The target is a YdaT family toxin protein from Hafnia, possibly a single domain of it, with the sequence: MEIKHESIRETLRAWAVETNREYVGGLVAGAYFGLGGTELFMPMSAPTAFHVNQQKLFRWLDSYTPAARQKVRELLPAILKVLPWQRKAKLLRIATREYRLRERAVEFTNSEAKAYVDAFSETVLSAYQVNESRINQPRVFH

The starting binder is a nanobody (VHH), numbered sequentially along its chain, with the sequence: QVQLQESGGGLVQAGGSLRLSCAASGSLSSIFFAGWYRQAPGKQREFVAISGSDATAYAGSVKGRFTISRDNAKNTVYLQMNSLEPEDTAVYYCNVYTDGQQYWGQGTQVTVSA

Backbone model:
């Protein structure tokens, strides 16, 4: 499975419209540090970190250079960790029809929906770590 | 102007639990981000947890053991620390981000003995 850069950009831009860029950037940076990242963001204890880190994130999202796009790919695990589950489901292209049928038939709760999407995103992240080994056969997009 | 006061630190044996509190006062209408950081002697201040209105993130070293939470009615931020290890020994700082500015508490000492 491959997540396009443009899809990541559109998802984070839509999230920032309903919140703001510093909210999105702060959560992504926090998750990035929580996953052991060190180089991409200013440490959040620094006085200007929230402003600087959102500038970095949205500049990379808007860039078409390979270097900036590689940075966004490096951030993808952090992004998936903090995205609201509805936005994460859309980004991962989870089959909306099957998802809606489960929601209607079983009184799908927000907790169950989040757990389903989180479990699926872990599967995607595992495949992302071995994608150089290749065999690109995403079963989610039949 | 926002003032932060931490409490709940202390001495605890490995495997134990503590709950830190951070009371915010002053002209804070709503907390944009709340966070916890820690600093062990001779080390840089380290990220522990951050909370937005409906999402959180944790340092890998504390994930599954620590939980950040808020009580908006009391304007208070908490850090529940379970399964404490000697490596968790540090001064813990509350942090709040609102109106484009960061605010810091004085810190509270947490000491975990073997």
């Amino acid at each position: 499975m491959e997540i396009k850069h443009e899809s990541i950009r559109e998802t984070l831009r839509a999230w920032a419209v309903e919140t703001n860029r510093e909210y999105v950037g702060g959560l992504v940076a926090g998750a990035y540090f929580g996953l052991g990242g060190t180089e991409l963001f200013m440490p959040m204890s620094a006085p200007t970190a929230f402003h600087v880190n959102q500038q970095k994130l949205f500049r990379w999202l808007d860039s078409y250079t390979p270097a900036a796009r590689q940075k966004v790919r490096e951030l993808l695990p952090a992004i998936l960790k903090v995205l609201p589950w509805q936005r994460k489901a859309k980004l991962l292209r989870i089959a909306t029809r099957e998802y809606r049928l489960r929601e209607r038939a079983v009184e799908f709760t927000n907790s169950e929906a989040k757990a389903y999407v989180d479990a699926f995103s872990e599967t995607v992240l595992s495949a992302y770590q071995v994608n150089e080994s290749r065999i690109n056969q995403p079963r989610v997009f039949h | 102007q926002v003032q932060l006061q931490e409490s709940g630190g202390g001495l605890v044996q490995a495997g134990g639990s503590l709950r830190l509190s951070c009371a915010a006062s002053g002209s804070l209408s709503s907390i944009f981000f709340a966070g916890w950081y820690r600093q062990a002697p001779g080390k840089q201040r380290e990220f522990v947890a951050i909370s937005g209105s409906d999402a959180t993130a944790y340092a890998g070293s504390v994930k599954g053991r620590f939980t950040i939470s808020r009580d908006n009615a009391k304007n208070t931020v908490y850090l529940q620390m379970n399964s404490l290890e000697p490596e968790d020994t540090a001064v813990y700082y509350c942090n709040v981000y609102t109106d484009g500015q960061q605010y810091w508490g004085q810190g509270t000492q947490v000491t975990v003995s073997a």

The site is a largely helical patch of the target that includes E22, Y23, G26, L27, G30, A31, G34 and F50, flanked by loop residues such as M44 and S45. The nanobody meets it with all three CDRs and with framework residues, among them Y37 and F47. All structures and binding changes here are computational predictions, not measurements. Each round modifies the current lead, initially the starting design, and is compared with it.

Round 1 makes the CDR3 replacement Y97F, and predicted affinity falls sharply. In the lead, Y97 hydrogen-bonds to target E22 and rests against E22 and target F50. Phenylalanine keeps the ring but lacks the hydroxyl, and the variant cannot be placed on the target reliably. This suggests that the E22 carboxylate needs a polar partner. Y97 stays.

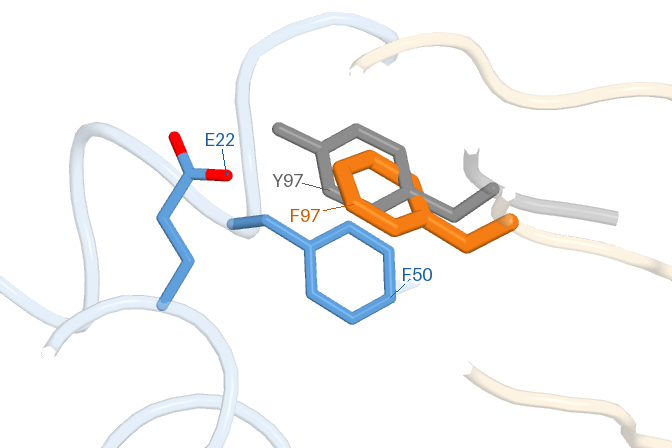
Binder replacement Y97F near target E22 and F50, with the old side chain in gray, the new one in orange and target residues in blue. In every panel, a dashed line is a polar contact in that particular model; the text goes by what most predictions agree on, which may be fewer bonds.

In round 2, Q102A, also in CDR3, is predicted to be severely damaging. Q102 donates hydrogen bonds to the backbone of target M44 and A46 and lies against target F50. Alanine leaves the binding mode uncertain, perhaps because a methyl group offers neither polarity nor enough reach beside this target loop. The lead is unchanged.

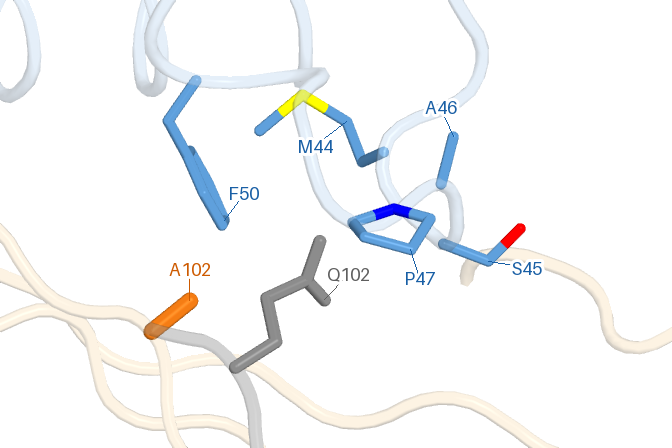
Q102A beside target M44, S45, A46, P47 and F50.

Round 3 combines Y97W+Q102S, with a large decrease in predicted affinity. Tryptophan brings a bulkier ring with a differently placed donor to target E22 and F50, while serine has much less reach than glutamine toward the target backbone. No dependable complex emerges. Either replacement could be responsible, and neither is kept.

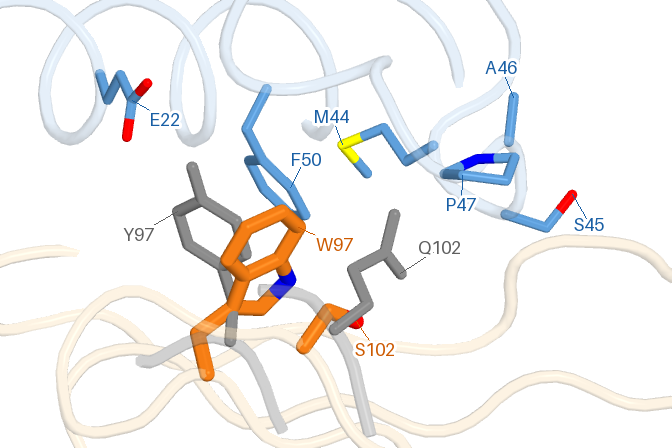
Y97W+Q102S laid onto the earlier design's pose, with target E22, F50 and the M44 to P47 segment.

Round 4 introduces Y58L in CDR2, which is predicted to be tolerated, with about the same affinity. Tyrosine and leucine alike only graze target G34, so the aromatic ring appears to contribute little. Elsewhere, binder Y37 loses its contact with target S45 at no evident cost. With nothing gained, the lead retains Y58.

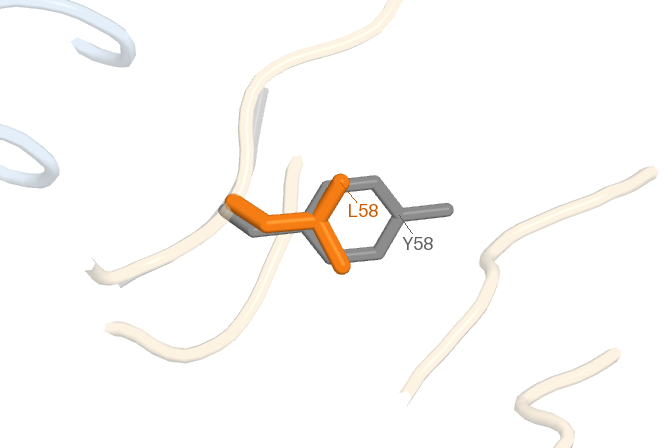
Y58L, with no target residue close enough to be drawn.

With Y58R in round 5, predicted affinity is essentially unchanged. Arginine also makes only marginal contact with target G34. Aromatic, aliphatic and positively charged side chains thus perform alike, as expected for a position at the edge of the interface. The replacement is not adopted.

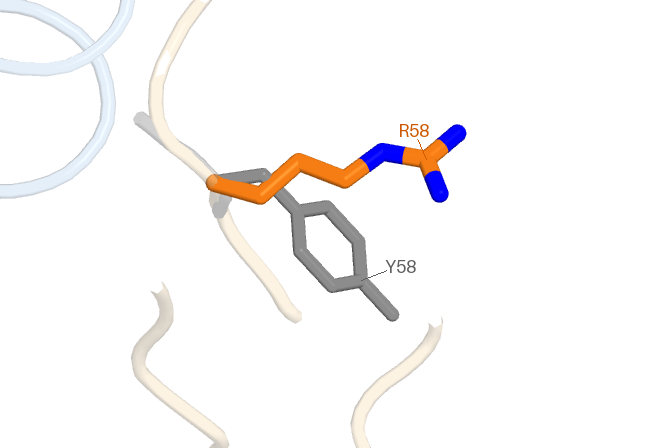
Y58R, with no target residue near enough to appear.

Round 6 tests Q102D, and predicted affinity rises. Aspartate gives up the glutamine's hydrogen bonds to the target backbone and only brushes target F50, so its own contacts do not explain the gain. The changes are spread across the interface. Binder I31 now lies against target T19 and Y23, and framework R45 forms a backbone hydrogen bond with target S45. Meanwhile, binder F32, I50 and A57 lose contact with target N20, F50 and A31, respectively.

The nanobody may be settling into a slightly different fit. The glutamine's hydrogen bonds are evidently dispensable, so their loss cannot alone account for the alanine result. The Q102D variant becomes the current lead.

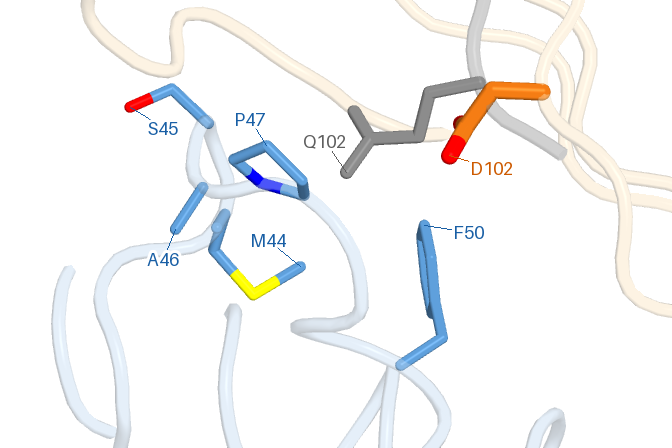
Q102D beside target F50 and the segment from M44 to P47.

In round 7, the CDR1 replacement F33D lowers predicted affinity steeply. F33 sits against target Y23, G26, L27 and F50, a mostly nonpolar surface. Aspartate would remove much of that packing and bury a charge not far from target E22, which may be why no well-defined complex is obtained. F33 remains in the lead.

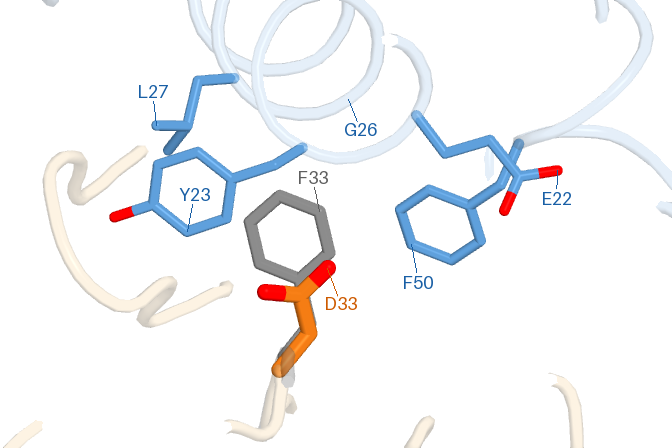
F33D overlaid on the earlier design's pose, among target E22, Y23, G26, L27 and F50.

F33Y, in round 8, is predicted to be highly damaging. The ring that contacts target Y23, G26, L27 and F50 is preserved and only a hydroxyl is added, yet the nanobody's placement becomes uncertain. The pocket probably has no room for the extra length, or no partner for a buried polar group. The variant is set aside.

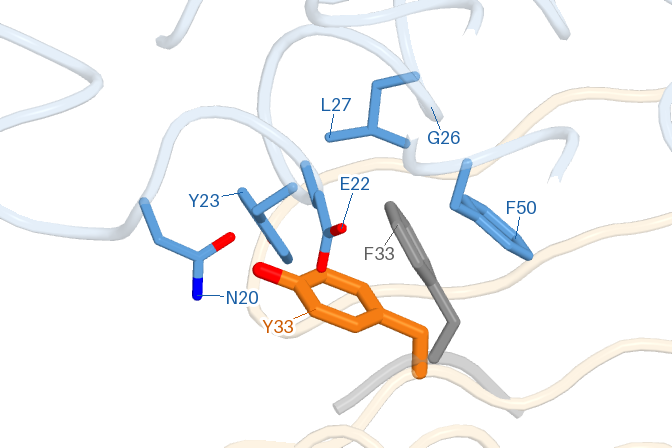
F33Y superposed on the earlier design's pose, with target N20, E22, Y23, G26, L27 and F50.

Round 9 makes F33G, and predicted affinity again decreases greatly. Glycine leaves no side chain to fill the space between target Y23, L27 and F50, and it may also loosen CDR1. The variant has no reliable binding mode. Taken together, the replacements so far suggest that this position needs nonpolar bulk, and the lead stands.

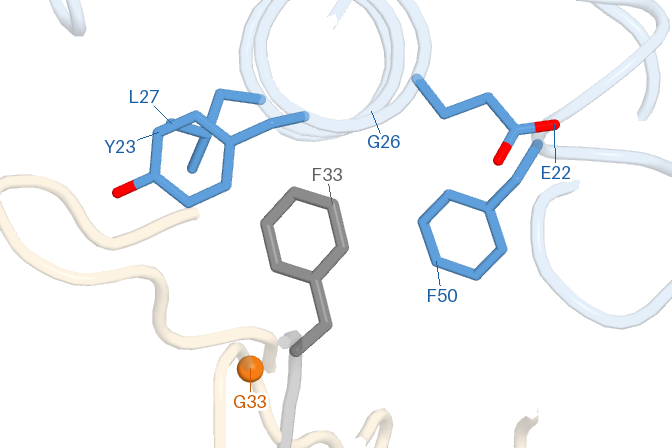
F33G laid onto the earlier design's pose, facing target Y23, G26, L27 and F50.

Round 10 pairs I50H+S53I in CDR2, and predicted affinity falls a long way. In the current lead, I50 contacts target L27 and M44, while S53 hydrogen-bonds to target Y23 through both backbone and side chain. The pair puts a polar ring on a hydrophobic surface and removes a hydroxyl from a polar contact. Either could explain the loss of a credible complex, and both are dropped.

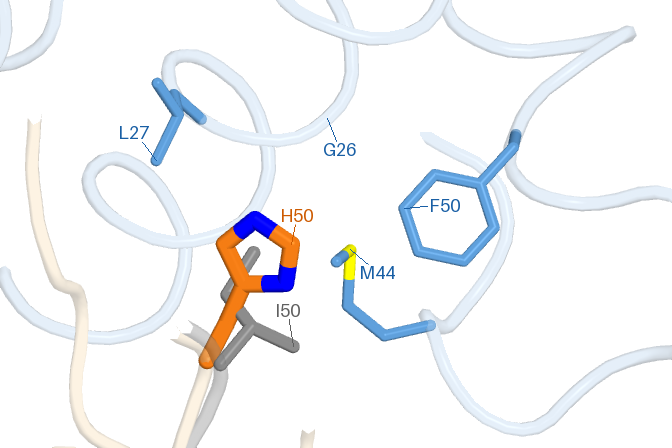
I50H overlaid on the earlier design's pose, near target G26, L27, M44 and F50.

For F33L+G52D in round 11, the predicted decrease in affinity is large. Leucine replaces the ring in the nonpolar pocket with a smaller hydrocarbon. Aspartate adds a charged side chain in CDR2, where G52 lies just within reach of target Y23. The resulting pose is too uncertain to interpret, and this round alone cannot separate the two effects. The lead is retained.

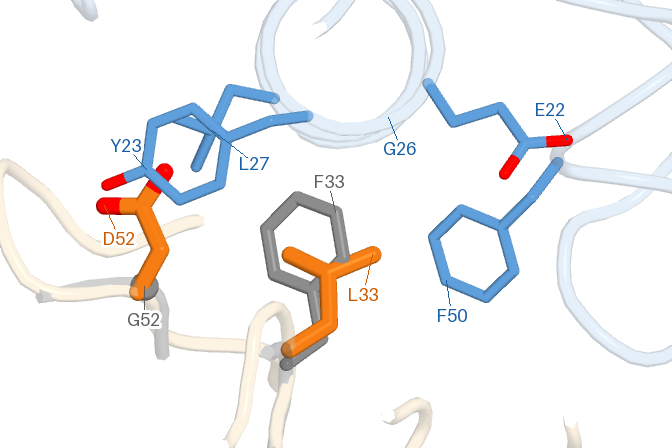
F33L+G52D superposed on the earlier design's pose, with target E22, Y23, G26, L27 and F50.

Round 12 tries Y97D, which is predicted to be very damaging. The tyrosine's ring against target F50 and its hydrogen bond to target E22 give way to a short carboxylate that would likely repel E22. The nanobody no longer docks convincingly, and Y97 is kept.

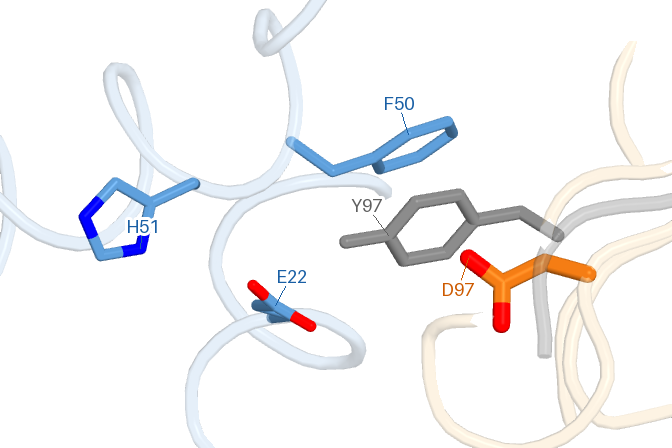
Y97D laid onto the earlier design's pose, beside target E22, F50 and H51.

In round 13, S53N+Y97H is predicted to be advantageous. N53 keeps the backbone hydrogen bond to target Y23, although the serine's side-chain bond is gone. H97 preserves both the hydrogen bond to target E22 and the contact with target F50. This fits a preference at position 97 for a donor on a ring of moderate size, which tyrosine and histidine both provide. No new contact explains the gain, and it cannot be assigned to either replacement alone. Both enter the current lead.

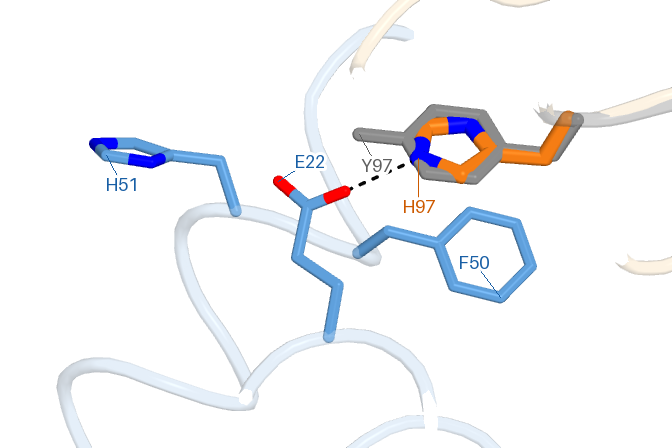
Y97H next to target E22, F50 and H51.

Round 14 applies G52N+A59V in CDR2, and predicted affinity drops substantially. G52 and A59 make only glancing contact with target Y23 and G34, respectively, so lost contacts do not explain why the pose becomes unreliable. Both variants with a side chain at position 52 have fared poorly, hinting that the loop needs glycine's small size or backbone freedom, but each carries a second replacement. The lead stays as it is.

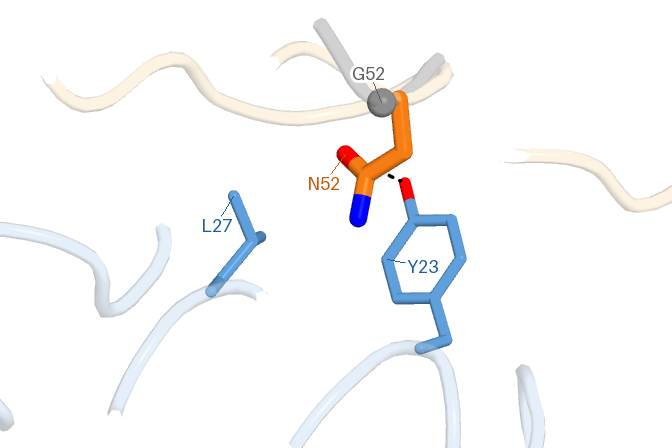
G52N near target Y23 and L27.

Round 15 makes F33L alone, and predicted affinity increases. Leucine keeps the contacts with target Y23, L27 and F50 and gives up the one with G26. Nearby, binder I50 shifts from target L27 to F50, A55 reaches target V82, and A57 regains target A31, while binder D54 loses its hydrogen bonds to target Y23. A smaller side chain that is still hydrophobic may let CDR2 seat better. The result also points to G52D as the likelier problem in round 11, although the lead has changed since then. F33L is carried forward.

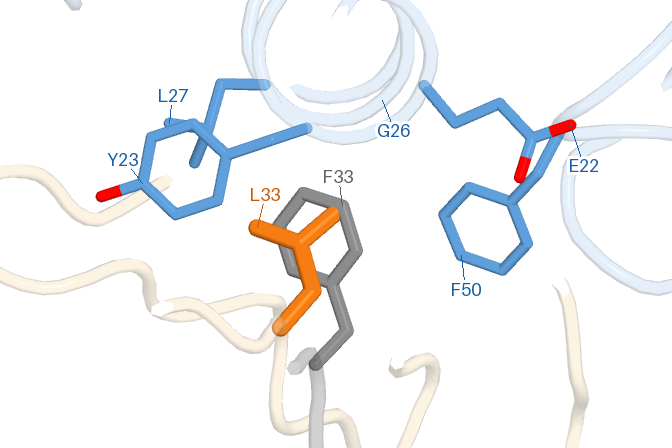
F33L among target E22, Y23, G26, L27 and F50.

The best design overall is F33L+S53N+Y97H+Q102D. Its predicted affinity is far higher than that of the starting nanobody, and its interface is modelled with confidence.

Its sequence is: QVQLQESGGGLVQAGGSLRLSCAASGSLSSIFLAGWYRQAPGKQREFVAISGNDATAYAGSVKGRFTISRDNAKNTVYLQMNSLEPEDTAVYYCNVHTDGQDYWGQGTQVTVSA

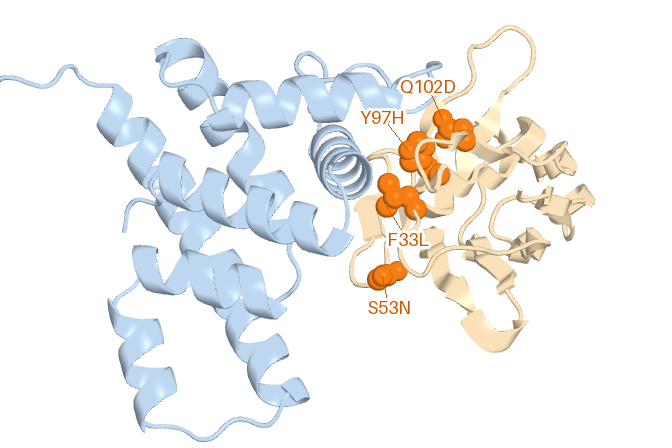
The whole final complex, with the target in pale blue, the binder in pale orange and the side chains that differ from the start as orange spheres.

The predictions favor a binder that fills the nonpolar pocket formed by target Y23, L27 and F50 with a purely hydrophobic side chain at position 33, leucine ahead of phenylalanine. At position 97 they favor histidine or tyrosine, a ring that hydrogen-bonds to target E22 while resting on F50. Aspartate is the preferred residue tried at 102, for reasons its contacts leave unclear, and position 53 supplies a backbone hydrogen bond to target Y23. Binder I31, Y37, R45, F47, I50, A55, A57 and K63 complete the modelled interface, while position 58 accepts varied chemistry.

The predictions disfavor aspartate, tyrosine or glycine at 33, phenylalanine or aspartate at 97, and alanine at 102. On the weaker evidence of paired replacements, they also favor keeping G52, I50 and A59, and avoiding isoleucine at 53, tryptophan at 97 and serine at 102.